Engineer: Our target is the Rab-GAP TBC domain of human TBC1 domain family member 19, and our binder is a 72-residue minibinder.

Target sequence: GSPTALRAELWALILNISSQPEDVLYYEQLKTNVIQHDLLVDSLIYKDVKLTASNDDYYFVFEDYLYQVLLCFSRDTSVLSHFAFNSASPPKSYIRGKLGLEEYAVFYPPNGVIPFHGFSMYVAPLCFLYHEPSKLYQIFREMYVRFFFRLHSISSHPSGIVSLCLLFETLLQTYLPQLFYHLREIGAQPLRISFKWMVRAFSGYLATDQLLLLWDRILGYN

Starting binder: MTLEELDKLVDEAAEGKVHPWLVNFRLLRFASENEMTPEDRQIYNFLFFRIQMAGYDSGKDPDEGLDLFLNE

In silico complex, binder last:
């Protein structure tokens, strides 16, 4: 509907995504790479997408888009620039080799990101907003490099998830103190709760419409 | 925790002796807190791939593994 279309336009504007012809061509190059080269991590992407699609009636319709976007993402070496600053060493990328003259081990995707359980849940809500695969991809990639990559950096470093969780707990205590103190009264550990929520960017813990409202706010304040 | 210790835990998870999603989060923490040589990175990548597969094959809830991890 109209609110959904407006949200899609605003997110693209905030993320500075205009989908130029060269961006479409780049996405087509990623698709070609996927067709020409198998990676071991493709099996992880398949399993995660299948689980996501099978556990939600709305997401099963998007299964092919989820698979395509995530396979293309694994080949996108432009993502590496965001990790060279935060990584001790760049990952090596290997193509799964043919047996015989030369053998390759392909355990690390070219983009430096090994898929994990729930990874497709970062893409699935976007499928409601963006129906053209190249634009869906550009939006996902930008959201990942700006926001989602921190969620699996388990450290106290300012860029890590622990610092984000402490900030969230501070905001919870400041703006929803009755809820915060209620959680403490029943023995819940606020840091554990925020960690569980943050690891998935609240995906799977909020209904889709509430999740999109939350992501609206995240994008609006950045 | 060392990669050798994590390797043993991954073997145990594949055998059903330890929660695979617990081991998953231990590997994620290891990667976040440690510099790895290229050789160690390849070992880590293979272990991480194996634990994802073990987790999916187990049918166990990742939130259970996270709860166990956070109680340590």
């Amino acid at each position: 509907g109209s609110p959904t279309a407006l949200r899609a336009e605003l997110w693209a504007l905030i993320l500075n995504i205009s989908s130029q012809p060269e961006d479409v061509l780049y996405y087509e190059q990623l698709k070609t790479n996927v067709i020409q080269h198998d990676l071991l991590v493709d099996s992880l992407i398949y399993k995660d997408v299948k689980l996501t699609a099978s556990n939600d009636d709305y997401y099963f319709v998007f299964e092919d888009y989820l698979y395509q976007v995530l396979l293309c993402f694994s080949r996108d070496t432009s993502v590496l620039s965001h990790f060279a600053f935060n990584s001790a060493s760049p990952p090596k990328s290997y193509i799964r080799g043919k047996l015989g003259l030369e053998e390759y081990a392909v355990f690390y995707p070219p983009n430096g990101v090994i898929p994990f359980h729930g990874f497709s849940m970062y893409v699935a809500p976007l499928c409601f907003l963006y129906h053209e695969p190249s634009k869906l991809y550009q939006i996902f990639r930008e959201m990942y490099v700006r926001f989602f990559f921190r969620l699996h950096s388990i450290s106290s470093h300012p860029s890590g998830i622990v610092s984000l969780c402490l900030l969230f707990e501070t905001l919870l205590q400041t703006y929803l103190p009755q809820l915060f103190y209620h959680l403490r009264e029943i023995g819940a550990q606020p840091l554990r709760i925020s960690f569980k929520w943050m690891v998935r960017a609240f995906s799977g813990y909020l209904a889709t419409d509430q999740l999109l409202l939350l992501w609206d706010r995240i994008l609006g304040y950045n | 925790m060392t990669l050798e210790e994590l390797d043993k835990l991954v073997d145990e998870a594949a055998e059903g002796k330890v929660h695979p999603w617990l081991v998953n989060f231990r590997l994620l923490r290891f990667a976040s807190e440690n510099e790895m040589t290229p050789e160690d990175r390849q070992i880590y990548n293979f272990l991480f791939f194996r634990i994802q597969m073990a987790g999916y094959d187990s049918g166990k809830d990742p939130d259970e593994g996270l709860d166990l991890f956070l109680n340590e």

What does the site look like?

Analyst: It spans helices and loops. The target offers nonpolar surface at Leu44, Phe107, Phe116, Ile154 and Phe195, a loop histidine at His117, and positive charges at Lys47, Arg192 and Lys196. All structures and binding effects here are computed, with no experimental test.

Engineer: For binding to the target, is the E35V, Q52L variant an upgrade or a downgrade?

Analyst: A predicted downgrade. The binder's Glu35 sits in a loop with no stable target contact, while Gln52, on helix 3, rests against target Leu44 and Phe116 and hydrogen-bonds to the His117 backbone. Leucine's side chain cannot make that bond, which may matter, but the variant cannot be placed reliably enough to tell.

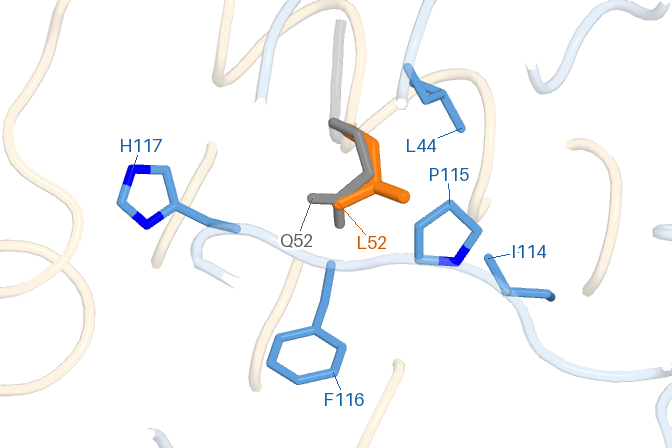
Q52L near target Leu44, Phe116 and His117, with the old side chain gray, the new one orange and target residues blue. Dashes in these pictures mark polar contacts in a single prediction; some don't hold up in repeat predictions, and the text doesn't count them.

Engineer: Does E35L with D63V represent an improvement?

Analyst: No, predicted binding is neither better nor worse. Binder position 35 stays out of the interface. On helix 4, Asp63 touches target Lys196 and hydrogen-bonds to Tyr205, whereas valine lies against Arg192, Phe195 and Lys196. The added packing may offset the lost bond. The starting design remains the current lead.

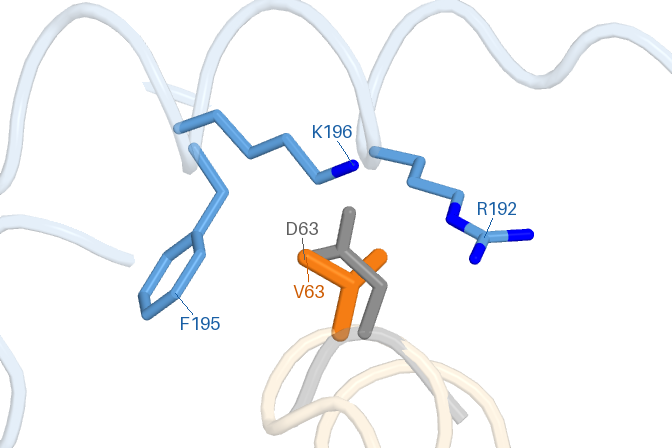
D63V beside target Arg192, Phe195 and Lys196, with the old binder overlaid on the new pose.

Engineer: Predict the consequence of M36K and Y56Q for target engagement.

Analyst: Probably weaker engagement. The binder's Tyr56, on helix 3, reaches target Leu44, Lys47, Asp48, Leu51 and His117. Glutamine keeps only the first two, and the binder shifts. Losing the broad ring is a plausible cause, though the binder's new loop Lys36, which grazes target Phe85 and His157, could contribute.

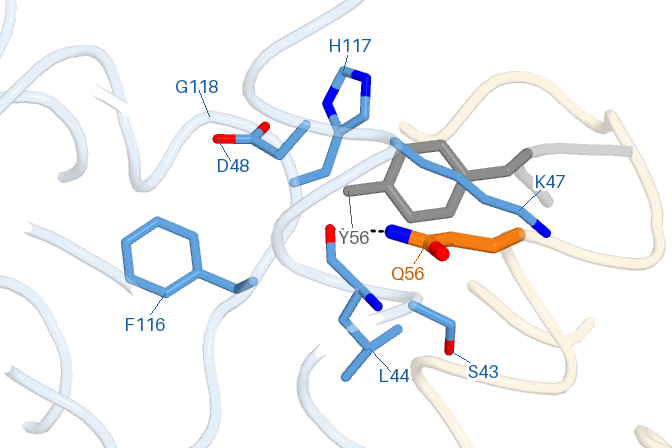
Y56Q with target Leu44, Lys47, Asp48 and His117.

Engineer: Does the L22E, R29A variant lose affinity?

Analyst: No, modelled affinity is preserved, and the current lead stays. Both sit on binder helix 2, where Leu22 has no lasting target contact and Arg29 only brushes target Ile154. Neither replacement engages the target, so although the pose moves, little seems to be at stake.

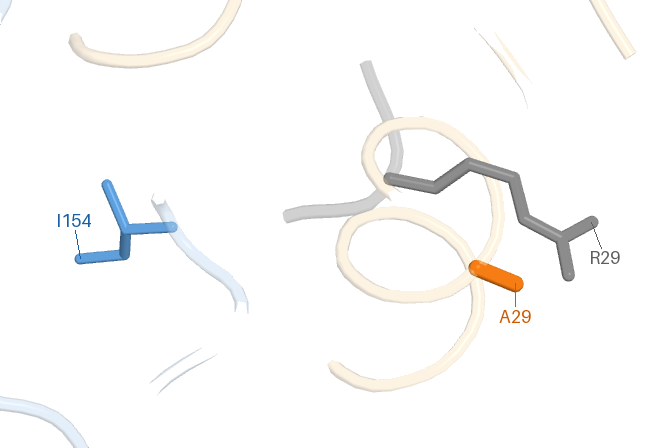
R29A near target Ile154.

Engineer: Is Q42E with N45D an upgrade or a downgrade?

Analyst: A computed downgrade. On binder helix 3, position 42 remains marginal, while Asp45 keeps the asparagine's contacts with target Tyr108 and Ile114 and adds Phe107 in a shifted pose. Two new negative charges near this largely nonpolar patch may be costly to strip of water.

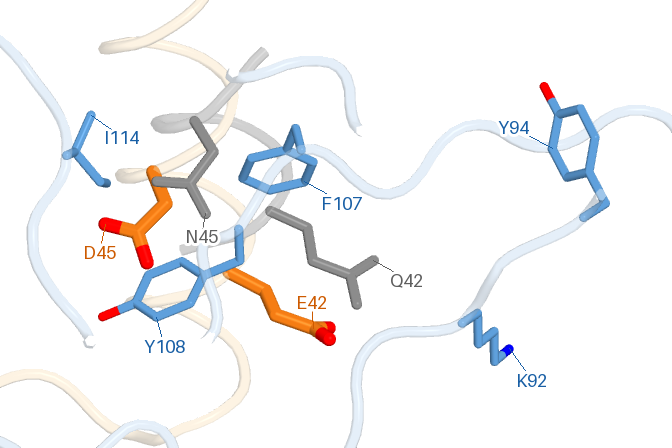
N45D and Q42E with target Tyr94, Phe107, Tyr108 and Ile114.

Engineer: Do R29I and Q52M improve binding?

Analyst: No, the prediction is a regression. Binder Ile29 makes no steady contact. Met52 fits against target Leu44, Phe116 and His117 but loses the hydrogen bond to the His117 backbone, and the binder moves. Both variants with a nonpolar residue at 52 fare worse, suggesting that the amide is useful, although neither isolates it.

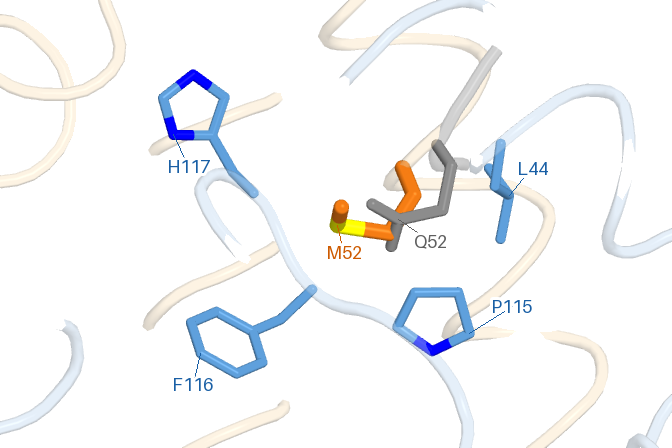
Q52M among target Leu44, Pro115, Phe116 and His117.

Engineer: What do you predict for engagement with N45P and P62Q?

Analyst: Probably much stronger engagement, and this becomes the current lead. Binder Pro45 lies against target Phe107 and Tyr108, where asparagine met Tyr108 and Ile114; a compact nonpolar ring may suit those aromatics. On helix 4, Gln62 keeps the old proline's contact with target His117 and adds hydrogen bonds to that residue's backbone and to Arg200. Either substitution could drive the gain, which comes even though binder Tyr56 loses its hydrogen bond to target Asp48.

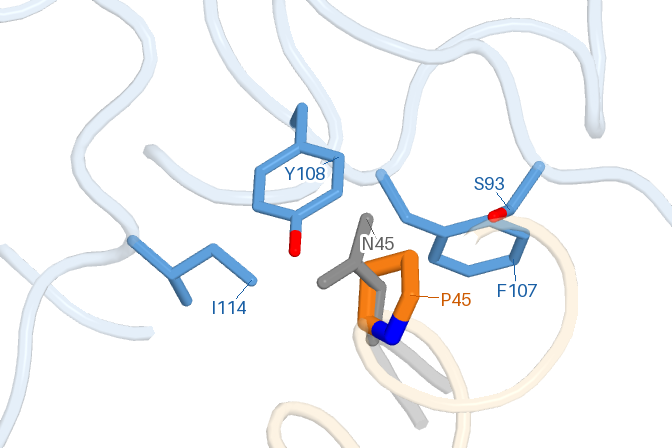
N45P with target Phe107, Tyr108 and Ile114.

Engineer: Does adding S32A and Y56I to that design cost affinity?

Analyst: Yes, affinity is predicted to fall. On binder helix 2, Ser32 hydrogen-bonds to the backbone of target Ile154, and alanine still bonds there through its own backbone. Binder Ile56 retains target Lys47, Leu51 and His117 but no longer reaches Asp48, and the pose shifts. As with Y56Q, the tyrosine's reach may be what is missed.

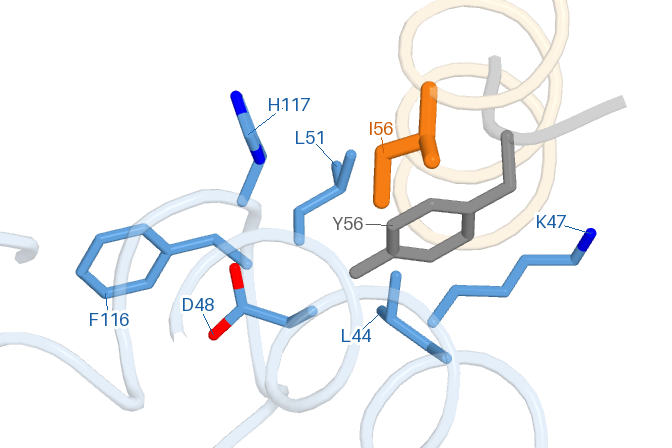
Y56I with target Lys47, Asp48, Leu51 and His117.

Engineer: Is the R29A, Q42A variant an upgrade or a downgrade?

Analyst: A downgrade, as modelled. Binder Ala29 still touches target Ile154, and Ala42 meets target Tyr94 where glutamine skimmed Lys92 and Ser93. Binder Glu33 loses target Ser155, but other contacts appear, so the contacts give no clear explanation.

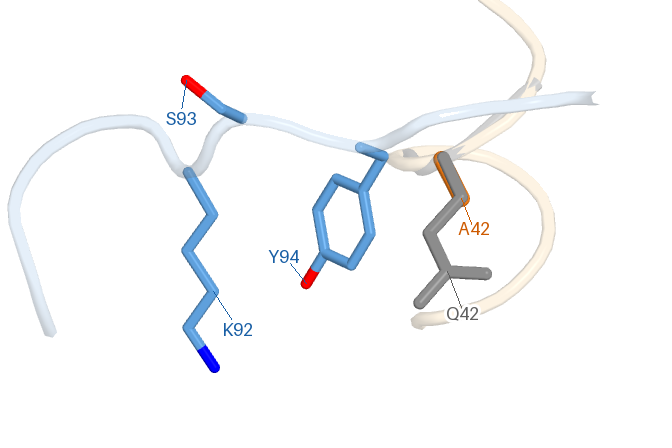
Q42A near target Lys92, Ser93 and Tyr94.

Engineer: Does F48I with F49W represent an improvement?

Analyst: No, expected binding is about the same, so neither is kept. On binder helix 3, Ile48 holds target Ile114 but gives up Phe116. Trp49 keeps target Leu40 and Leu44, loses Phe107, and hydrogen-bonds to Ser43 and the Leu40 backbone. The new polar bonds may balance the lost aromatic packing.

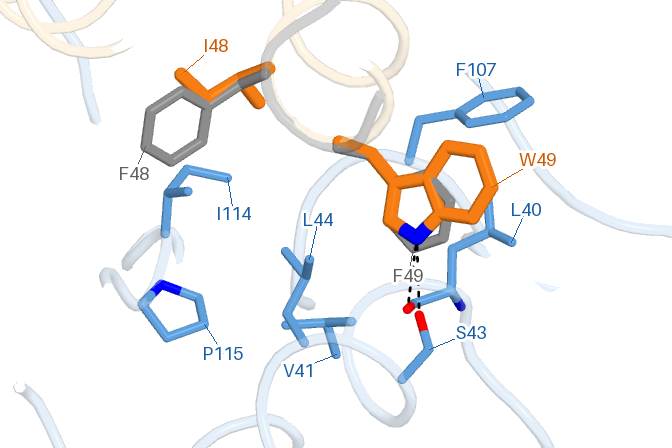
F49W and F48I with target Leu40, Ser43, Leu44, Phe107 and Ile114.

Engineer: Predict the consequence of E33Q and P45Y.

Analyst: Probably weaker engagement. On binder helix 2, Gln33 drops the glutamate's contact with target Ser155. Tyr45 reaches target Pro90, Tyr108 and Ile114, but both it and binder Phe46 are now off target Phe107. The larger ring may fit this patch less well than proline.

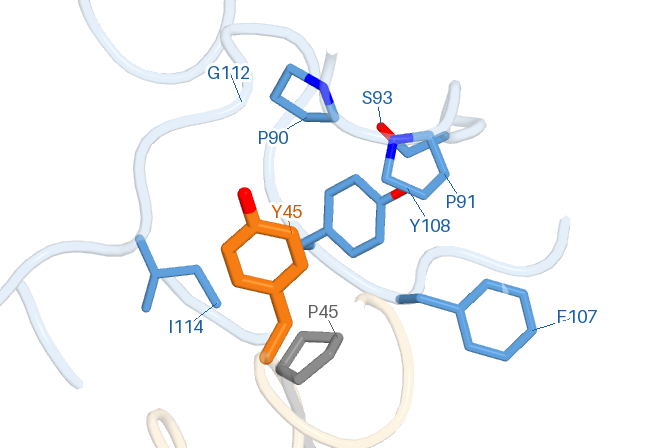
P45Y with target Pro90, Phe107, Tyr108 and Ile114.

Engineer: Does the R29K, F46K variant lose affinity?

Analyst: No, it gains predicted affinity and becomes the current lead. Binder Lys29 touches target Ile154 as arginine did. On helix 3, Lys46 gives up target Ile95 but stays against Phe107, and binder Tyr56 regains target Leu44 and its hydrogen bond to Asp48. Lysine offers a nonpolar stem with a charged tip, and in some modelled structures Lys46 pairs with target Glu103. That may help, though the two substitutions are not separated.

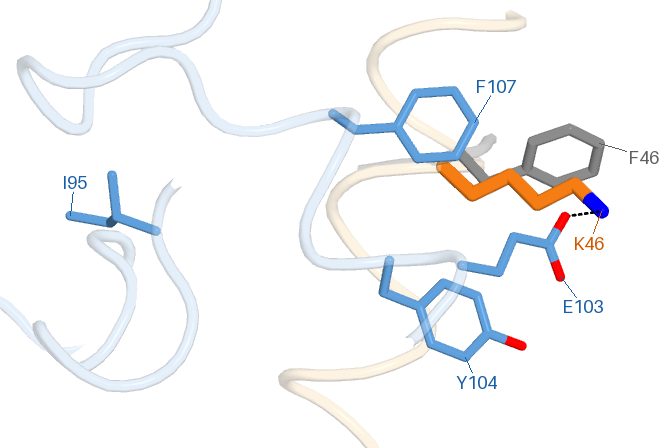
F46K with target Ile95, Glu103, Tyr104 and Phe107.

Engineer: From there, is L28E with E33Y an upgrade or a downgrade?

Analyst: An expected downgrade. On binder helix 2, Leu28 and Glu33 rest on target Ile154 and Ser155 respectively. Glu28 instead makes a backbone hydrogen bond with target Lys92, and Tyr33 lies along Pro90, Pro91 and Lys92. Binder Ser32 also lets go of target Ser153 and Ile154, so the helix appears to trade its usual loop for a less favorable partner.

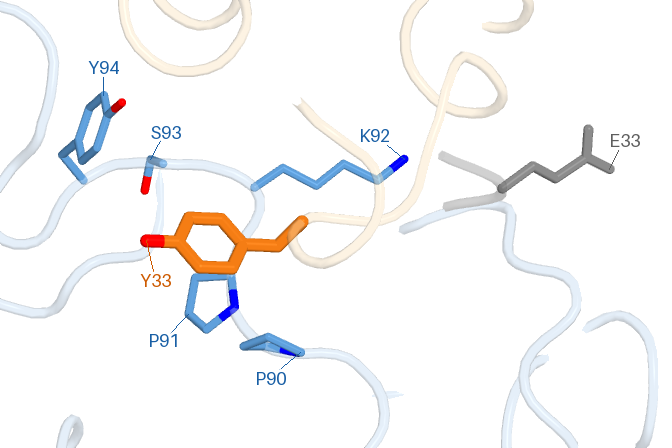
E33Y beside target Pro90, Pro91 and Lys92, with the old binder overlaid on the new pose.

Engineer: Do S32A and L66I improve binding?

Analyst: Yes, a predicted improvement, making this the current lead. Binder Ala32 keeps target Ser153 but loses the serine's packing and hydrogen bond with Ile154. On helix 4, Ile66 meets target Phe195 and Lys196 just as leucine did, while binder Phe25 gains contact with Phe195. A better nonpolar fit there is one possible reason. S32A also appears in the unfavorable variant with Y56I, so it cannot be credited alone.

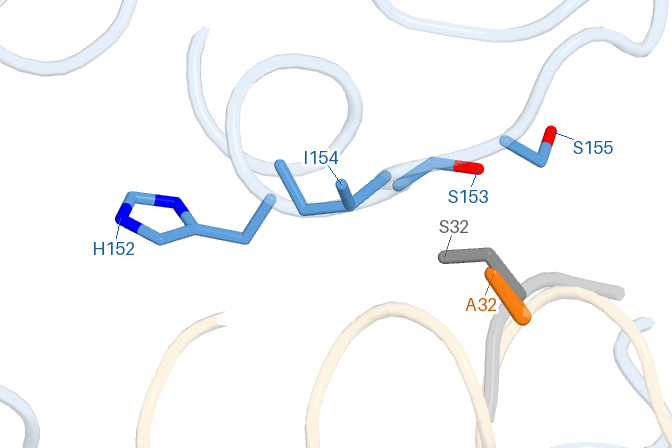
S32A with target His152, Ser153, Ile154 and Ser155.

Engineer: What would P45Y with K46V do to engagement?

Analyst: Probably weaken it. Binder Tyr45 contacts target Pro91, Tyr108 and Ile114 and hydrogen-bonds to the Gly112 backbone, while Val46 meets target Arg96 and cannot keep the lysine's salt bridge to Glu103. Binder positions 45, 46 and 49 all lose target Phe107. Both P45Y variants give up packing on that ring, which suggests that their new contacts are a poor exchange.

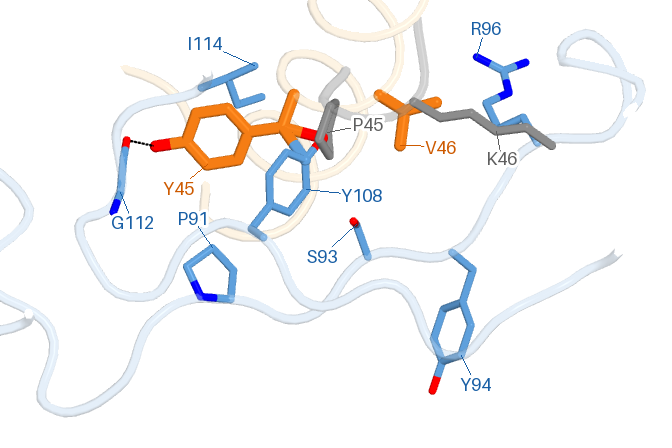
P45Y and K46V with target Pro91, Arg96, Tyr108, Gly112 and Ile114.

Engineer: Which design is best overall?

Analyst: The one carrying R29K, S32A, N45P, F46K, P62Q and L66I. It is predicted to bind far better than the start, with a confidently modelled interface.

Final binder: MTLEELDKLVDEAAEGKVHPWLVNFRLLKFAAENEMTPEDRQIYPKLFFRIQMAGYDSGKDQDEGIDLFLNE

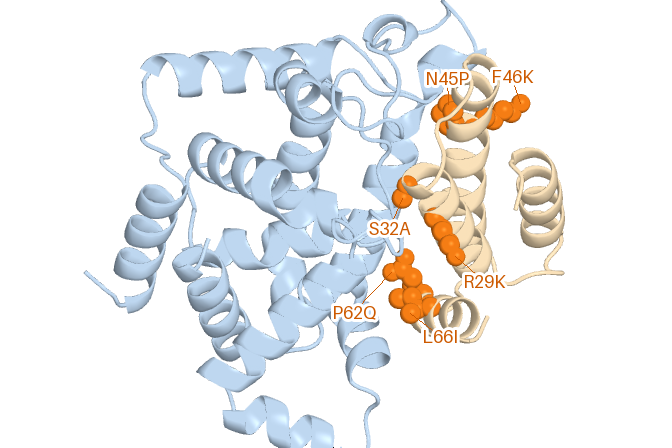
The whole final complex, with the target pale blue, the binder pale orange and side chains that differ from the start as orange spheres.

Engineer: So what does this target want from a binder?

Analyst: Along binder helix 3, the predictions favor a compact proline at 45 against target Phe107 and Tyr108, and a lysine at 46 that reaches both Phe107 and Glu103. Large hydrophobic residues at binder 48, 49 and 53 cover target Ile114, Leu40 and Leu44. Binder Gln52 and Tyr56 combine packing with hydrogen bonds around target His117 and Asp48, and binder Asp57 pairs with target Lys47.

On helix 4, they favor a glutamine at 62 bonding to target Arg200, a branched nonpolar residue at 66 on Phe195, and an acid at 67 facing Lys196. On helix 2, binder Phe25 and Leu28 supply nonpolar cover for target Ile154, while binder positions 22 and 35 appear to contribute little.

They disfavor nonpolar replacements for binder Gln52, smaller residues at 56, aspartate or tyrosine at 45, and changes that draw helix 2 away from target Ile154. Since the substitutions come in pairs, each preference at a single position remains an inference.